# Tuning a nanobody against a DUF1465 family protein

The target was a DUF1465 family protein from Polymorphobacter.

Target sequence: MLKNMEPAETLYAEAMTLAAAARAYFDPGGDGDAARARLRPASRLAVATESLRVTSRLLEIVSALIVRKAGGTPPERPRDFAPVPERMGGPGRVIVAAVRDLYMRTFAE

Starting nanobody, numbered sequentially rather than by an antibody scheme: DVQLQASGGGSVQAGGSLRLSCVASQNNIDGMFLGWYRQVPGSQRERVALILSSYTDYAGSVEGRFTISRDNAKNSIYLQMNNLKPEDSAVYYCRAISSGIYWGQGTQVTVSS

A model of the two together, with the target as the first chain:
């Protein structure tokens, strides 16, 4: 219950940090280039797909926070996640985990 | 904007320990994506350790020997470096991601055989 009362401003700031982290790691020229370059095509596709899900989840989070700020109630969202790709590099896995945690906290209850 | 001040570098013999500190100018670092990188001349900076929320990540070459930690009250992150090896010699930088990407000035670590 108390976790669901986190201020929207705090959650929004966290979302912006995670968006910056995701761009810094996943964008071309970013920190993830070396790890991605070592992957076989199937693994590279799996990692790219998960990075797109990171973006999609961050957009859903921000949208939900805007609705709350306007006094509305965001729609419920599914909370089941596929396993993180086995070959995703460690920093990418950290970013995915943090985004999933924020997603759960944003849409809890 | 975040300003970062790294310290704690120095010279130590192989097998020794050092603790690096990085103080952020901005409070509330618990939401930032923070980490330590290192660089030898002629090479790109390489990741050493990262911390984001309760999650940590280490380069394979330092796992089990280095520990990253965060002290939100002191607005600081630390890198505890144990069982140091000559190949750990580098300039160490802290980095923070919040609204942008911010780097501290380096602190030199030199490990002698």
């Amino acid at each position: 219950m108390l976790k669901n009362m986190e201020p929207a401003e705090t959650l929004y700031a966290e979302a912006m940090t995670l968006a910056a982290a995701a761009r810094a790691y996943f964008d071309p020229g970013g920190d993830g280039d070396a790890a991605r370059a070592r992957l076989r095509p199937a693994s590279r596709l799996a990692v790219a797909t998960e990075s797109l899900r990171v973006t999609s989840r961050l957009l859903e989070i921000v949208s939900a926070l805007i609705v709350r700020k306007a006094g509305g109630t965001p729609p419920e969202r599914p909370r089941d996640f596929a396993p993180v790709p086995e070959r995703m590099g460690g920093p990418g896995r950290v970013i995915v985990a943090a985004v999933r945690d924020l997603y759960m906290r944003t849409f809890a209850e | 904007d975040v300003q970062l001040q790294a310290s704690g570098g120095g010279s130590v013999q192989a097998g020794g320990s050092l603790r690096l500190s990085c103080v952020a100018s901005q409070n509330n670092i618990d939401g930032m994506f923070l980490g330590w990188y290192r660089q030898v001349p002629g090479s790109q900076r390489e990741r050493v350790a990262l911390i984001l929320s309760s999650y940590t990540d280490y380069a394979g070459s330092v796992e089990g020997r280095f520990t990253i930690s965060r002290d939100n009250a002191k607005n600081s992150i630390y890198l505890q470096m144990n069982n140091l090896k000559p190949e750990d010699s580098a300039v160490y930088y802290c980095r923070a991601i919040s609204s942008g990407i911010y780097w501290g000035q380096g602190t030199q670590v030199t490990v002698s055989s």

All structures and binding outcomes described here were computed, not measured.

## CDR3 and the target's Asp31

The first candidate carried Arg95→Lys in the binder's CDR3 loop, where arginine formed a salt bridge with the target's Asp31. Our calculations indicated that the substitution strongly disfavored complex formation, and the starting design remained the current lead. No reliable bound structure emerged. Lysine kept the positive charge, so the site may depend on arginine's longer reach or its flat guanidinium group, which pairs well with a carboxylate.

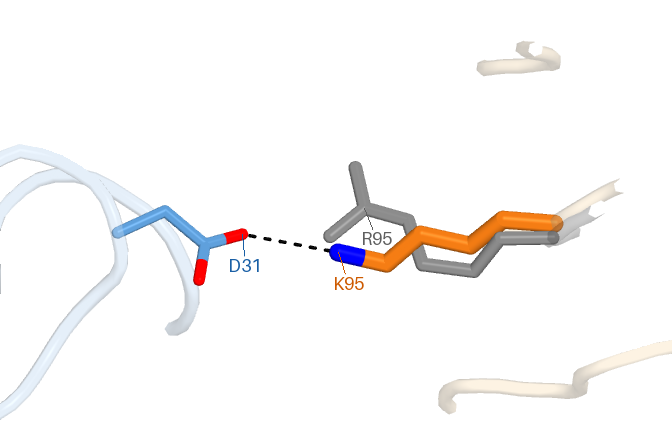
Arg95→Lys beside the target's Asp31, with the old side chain in gray, the new one in orange and the target in blue. The close-ups each come from a single predicted structure, whose polar contacts are dashed; the text goes by what most predictions agree on, which may be fewer bonds.

The next candidate combined Tyr55→Val, Asp57→Trp, Arg95→Lys and Ile97→Ser. Besides the Arg95 salt bridge, this involved Tyr55's contact with the target's Val94 and Ala97, Asp57's with Gly90 and Pro91, and Ile97's with Ala20 and Ala21. The complex was predicted to be far looser than with the current lead, and the set was dropped. The binder could not be placed with confidence. Arg95→Lys had done as much alone, so the other substitutions could not be judged.

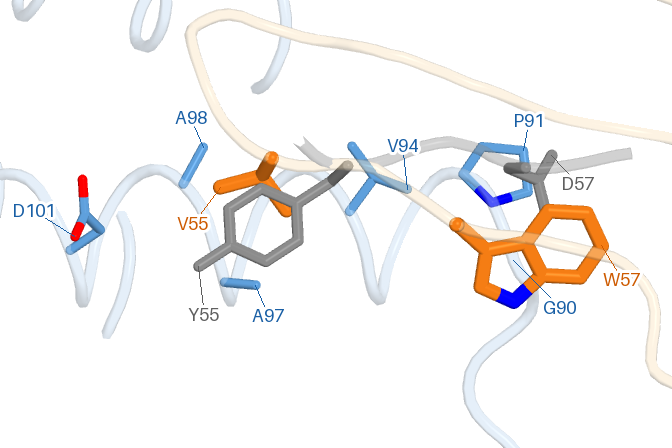
Tyr55→Val and Asp57→Trp with the target's Gly90, Pro91, Val94, Ala97, Ala98 and Asp101.

## The edge of CDR2

Ser54→Arg changed a CDR2 residue that had no consistent contact with the target. The variant's modelled grip tightened, and it became the current lead. Arg54 formed a salt bridge with the target's Asp101, while the binder's Leu52 picked up contact with the target's Ile95. The long, positive side chain probably helped by reaching a carboxylate too distant for serine.

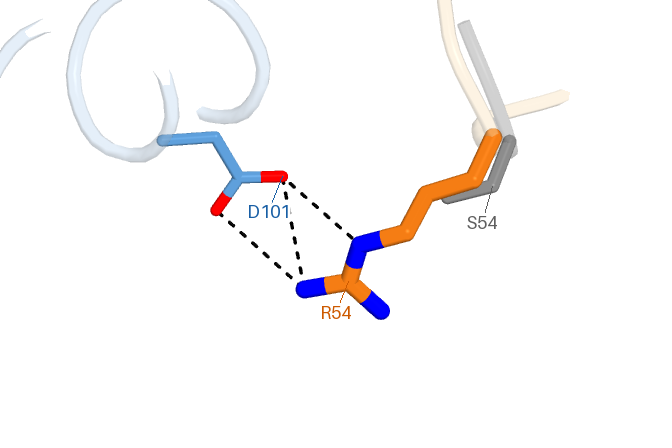
Ser54→Arg beside the target's Asp101.

## Around the target's Thr17 and Ala21

With Arg54 carried forward, one candidate brought together Phe33→Ile, Asp57→Leu, Arg95→Lys and Ser98→Thr. Phe33 had rested against the target's Ala21 and Ile95, Asp57 against Gly90 and Pro91, and Arg95 had paired with Asp31. Ser98 only grazed the target's Met16, Thr17 and Ala20. Placed in the current lead, these substitutions shifted predicted binding very unfavorably, and none was kept. There was no dependable complex to inspect, and Arg95→Lys could again have accounted for the loss.

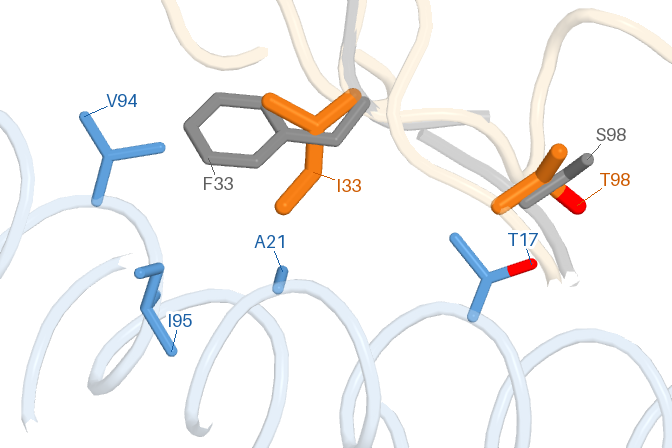
Phe33→Ile and Ser98→Thr, laid onto the earlier design's pose, with the target's Thr17, Ala21, Val94 and Ile95.

Ser98→Leu put a larger, hydrophobic side chain where serine brushed the target's Met16, Thr17 and Ala20. The calculations indicated that it strongly disfavored complex formation, so the current lead stood. Leu98 lay against a different patch of the target: Ala21, Ala24, Tyr25 and Asp31. The extra bulk may have forced a poorer fit near Arg95's partner, a reminder that new contacts need not improve an interface.

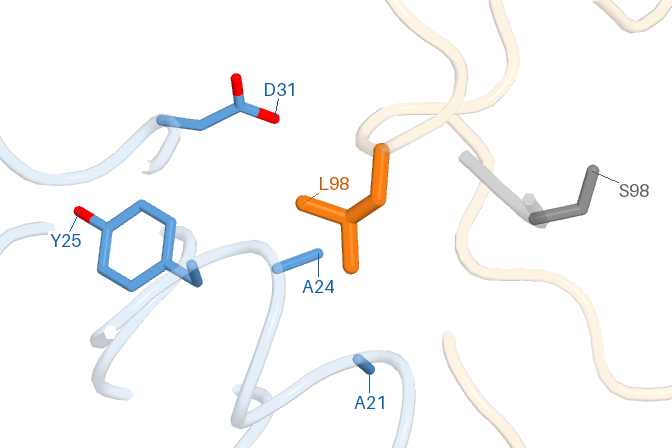
Ser98→Leu, with the old binder laid onto the new pose, beside the target's Ala21, Ala24, Tyr25 and Asp31.

## CDR2 and the hydrophobic patch

Another candidate joined Met32→His, Leu52→Asn, Tyr55→Val and Ser98→Phe. Met32 lightly touched the target's Thr17, close to Ser98's glancing contacts. Leu52 nestled among the target's Leu18, Val94, Ile95 and Ala98, while Tyr55 now covered its Val94, Ala97, Ala98 and Asp101 and hydrogen-bonded to that aspartate. The complex was expected to be much looser than with the current lead, which was retained. No trustworthy binding geometry was found. Lost hydrophobic contact and crowding at position 98 were both plausible, but could not be separated.

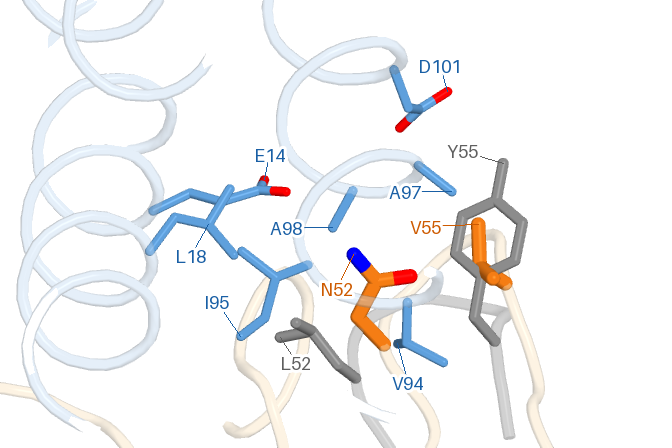
Tyr55→Val and Leu52→Asn with the target's Glu14, Leu18, Val94, Ile95, Ala97, Ala98 and Asp101.

Leu52→Val shortened the side chain facing the target's Leu18, Val94, Ile95 and Ala98. The predicted grip neither tightened nor loosened appreciably, and the current lead kept its leucine. Val52 only skimmed Leu18, Val94 and Ala98, and the binder's Tyr55 lost its hydrogen bond to the target's Asp101. Apparently neither snug packing at position 52 nor that bond was essential.

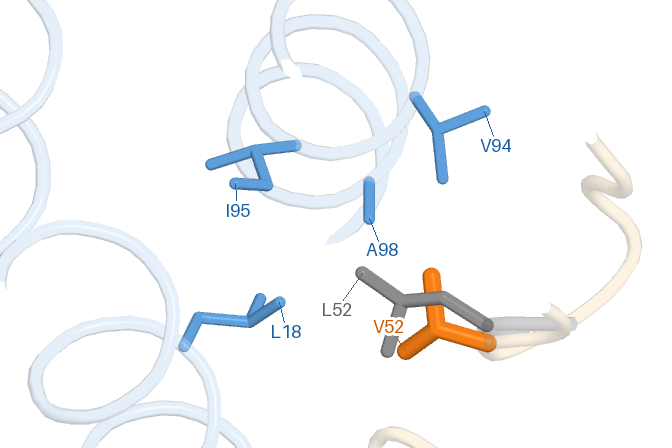
Leu52→Val with the target's Leu18, Val94, Ile95 and Ala98.

Tyr55→Ile replaced the ring that spanned the target's Val94, Ala97, Ala98 and Asp101. In the current lead, it shifted computed binding very unfavorably and was discarded. Ile55 still met the hydrophobic residues but no longer reached Asp101. The binder's Arg47 and Asp57 lost their hold around the target's Pro91, while its Phe33 and Leu50 gained contacts nearby. A broad, flat ring may seat the binder on this helix in a way that a branched side chain cannot.

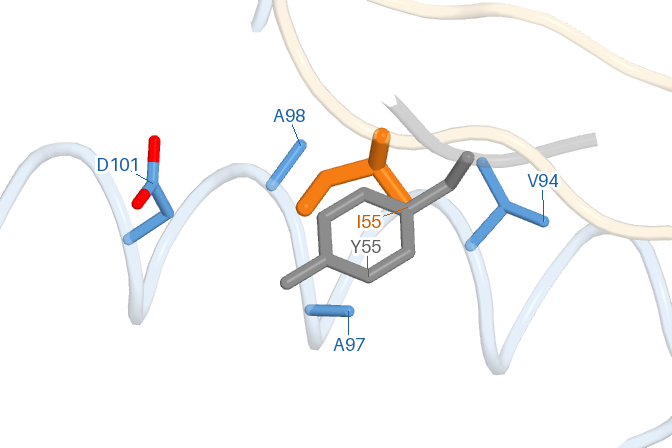
Tyr55→Ile with the target's Val94, Ala97, Ala98 and Asp101.

## Along the target helix from Glu14 to Ala21

Ile97→Gln introduced a polar amide where CDR3 leaned on the target's Ala20 and Ala21. By our calculations, this strongly disfavored complex formation, and isoleucine stayed. Gln97 kept contact with Ala21 and hydrogen-bonded to the backbone of Ala20, but the binder's Tyr55 and Asp57 slipped off the target's Val94 and Pro91, respectively. The new bond probably could not repay the cost of stripping water from an amide and giving up a hydrophobic fit.

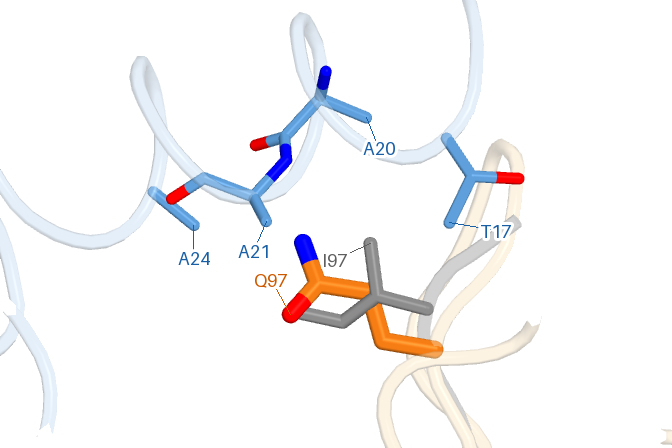
Ile97→Gln with the target's Thr17, Ala20, Ala21 and Ala24.

Leu52→Arg placed a charge at the binder position surrounded by the target's Leu18, Val94, Ile95 and Ala98. The complex was predicted to be looser, leaving the current lead unchanged. Arg52 abandoned that patch for a salt bridge with the target's Glu14. Although the binder's Phe33 and Tyr37 gained contacts, its Arg54 lost the bridge to the target's Asp101. In effect, the binder seemed to have traded one ion pair for another while surrendering hydrophobic contact.

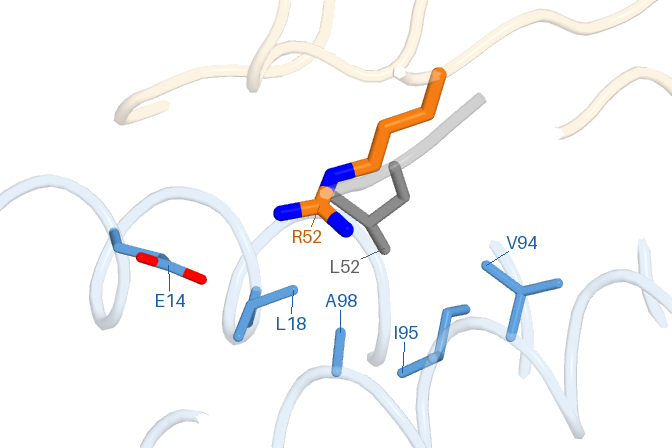
Leu52→Arg with the target's Glu14, Leu18, Val94, Ile95 and Ala98.

Gly31→Ser, Phe33→His, Leu52→Met and Arg54→Gln arrived together. The binder's Gly31 had grazed the target's Thr17, Phe33 had contacted Ala21 and Ile95, Leu52 had occupied the hydrophobic patch, and Arg54 had paired with Asp101. The modelled grip loosened greatly, and the candidate was set aside. Ser31 made a backbone hydrogen bond with Thr17, and Met52 reached the target's Glu14, Thr17, Leu18 and Ala98. However, His33 lost Ile95 and Gln54 scarcely met Asp101. Those losses may have outweighed the gains, though no single substitution could be blamed.

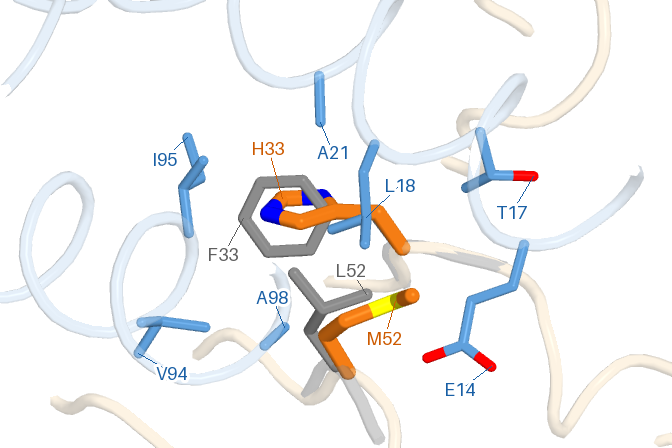
Leu52→Met and Phe33→His with the target's Glu14, Thr17, Leu18, Ala21, Val94, Ile95 and Ala98.

Ser98→Asp added a negative charge where the binder skimmed the target's Met16, Thr17 and Ala20. Introduced into the current lead, it shifted predicted binding sharply for the worse and was not kept. With no reliable bound structure, contacts could not explain the result. Since leucine had also fared badly, the position may need something as small as serine.

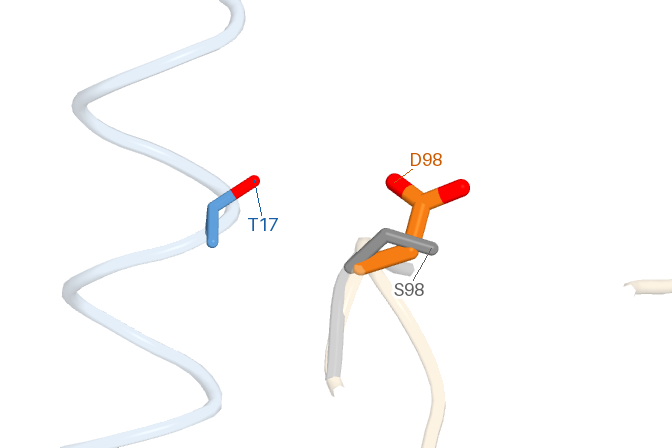
Ser98→Asp beside the target's Thr17.

## CDR1 and CDR2

The next candidate combined Gly31→Leu and Met32→Phe in CDR1 with Leu52→Val and Tyr55→Phe in CDR2. Both old CDR1 residues made only faint contact with the target's Thr17, while Leu52 and Tyr55 covered the patch around its Val94 and Ala98. Our calculations indicated that the combination favored complex formation, and all four substitutions joined Arg54 in the current lead.

Leu31 settled against the target's Leu2, Met5 and Glu14 and made a backbone hydrogen bond with Thr17. The binder's Asn27 now touched the target's Lys3, and its Asn28 met Leu2 and hydrogen-bonded to the Lys3 backbone. Phe32 and Val52 made only light contact, while Phe55 kept tyrosine's packing without the hydrogen bond. Engaging the target's N-terminus was a plausible source of the gain, but Gly31→Leu was never tested alone.

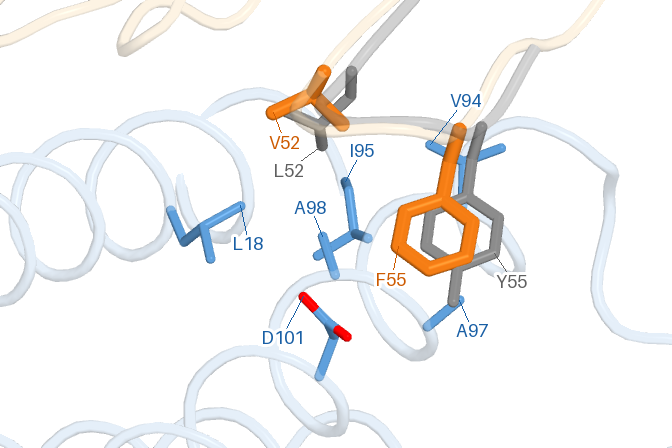
Tyr55→Phe and Leu52→Val with the target's Leu18, Val94, Ile95, Ala97, Ala98 and Asp101.

Arg54→Tyr exchanged the binder's salt-bridge partner for the target's Asp101 for a neutral aromatic residue. The computed complex was looser than with the current lead, so arginine remained. Tyr54 lay against Asp101 and hydrogen-bonded to it, but the binder's Asn27 and Asn28 lost contacts with the target's Leu2 and Lys3. A neutral hydrogen bond was probably a poorer match for the aspartate than an opposite charge.

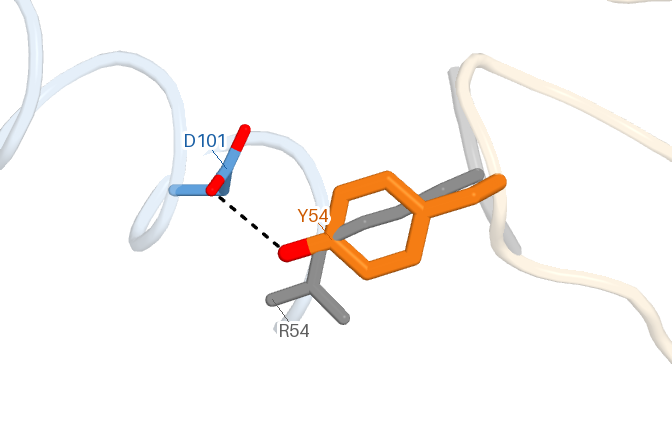
Arg54→Tyr beside the target's Asp101.

Phe55→Lys put a flexible, charged chain in place of the ring lying across the target's Val94, Ala97, Ala98 and Asp101. The predicted grip loosened greatly, and phenylalanine was retained. Lys55 held on to Ala97 alone. The binder's Ser53 gained a hydrogen bond to the target's Glu14, but Arg54 sat near the target's like-charged Arg105, and Asn27 and Asn28 again lost N-terminal contacts. As with isoleucine, losing the ring's broad surface seemed the likeliest cause.

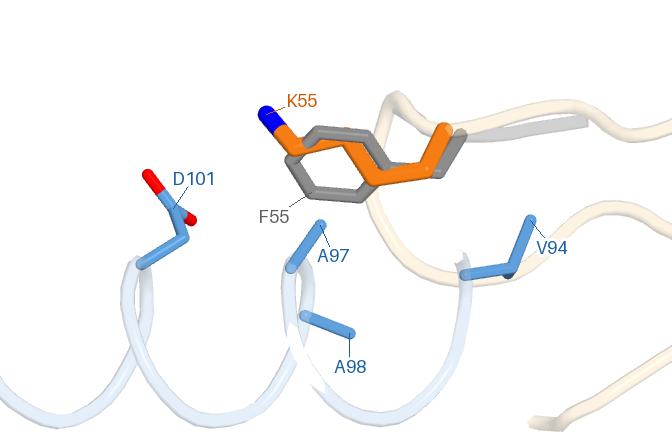
Phe55→Lys with the target's Val94, Ala97, Ala98 and Asp101.

Asn27→Met altered the CDR1 residue resting on the target's Lys3. Placed in the current lead, it shifted modelled binding unfavorably and was not adopted. Met27 found no lasting contact, and neighboring Asn28 let go of the target's Leu2, Lys3 and Met5. New contacts from the binder's Leu31 to the target's Thr10, and from Phe33 to Val94, apparently did not compensate. Asparagine may help shape the loop to meet the N-terminus.

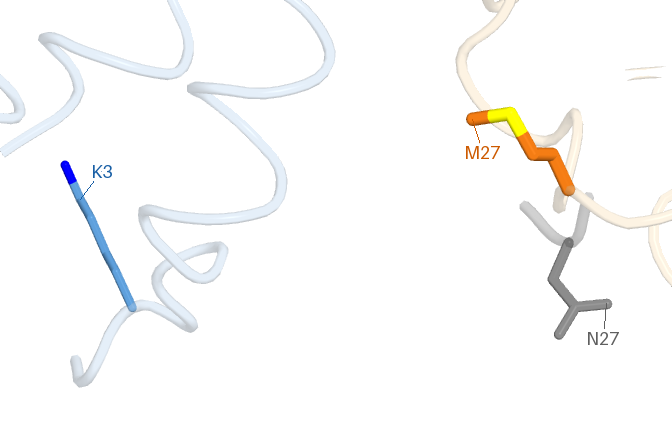
Asn27→Met beside the target's Lys3.

## The whole interface

The best design carried Gly31→Leu, Met32→Phe, Leu52→Val, Ser54→Arg and Tyr55→Phe. It was predicted to bind far better than the starting nanobody, with a confidently modelled interface.

Final sequence: DVQLQASGGGSVQAGGSLRLSCVASQNNIDLFFLGWYRQVPGSQRERVALIVSRFTDYAGSVEGRFTISRDNAKNSIYLQMNNLKPEDSAVYYCRAISSGIYWGQGTQVTVSS

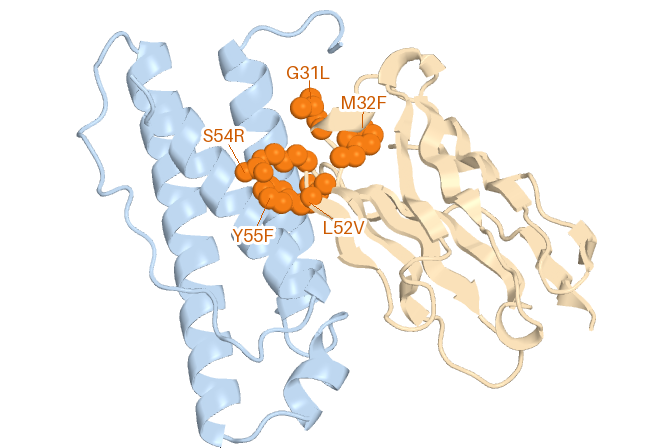
The final complex, with the target in pale blue, the binder in pale orange and the side chains that differ from the start as orange spheres.

The predictions favored a binder with hydrophobic contacts flanked by arginines: Arg95 for the target's Asp31, and Arg54 for its Asp101. They favored an aromatic ring at binder position 55, with no apparent need for a hydroxyl, and hydrophobic Ile97 against the target's Ala20 and Ala21. Binder position 52 accepted leucine or valine, while position 98 did best as a small serine.

In CDR1, the favored arrangement had Asn27, Asn28 and Leu31 holding the target's N-terminus, and Phe33 spanning its Ala21 and Ile95. The binder's Arg47, Leu50 and Asp57 gathered around the target's Pro91, and Asn72 bonded to the backbone of the target's Met1. Of these binder residues, only Asn27 was tested individually.

The predictions argued against lysine at binder position 95, tyrosine at 54, isoleucine or lysine at 55, glutamine at 97, arginine at 52, bulk or negative charge at 98, and methionine at 27. Several of these made new contacts while disturbing existing ones, and the favored designs were those that extended the interface with its main anchors still in place.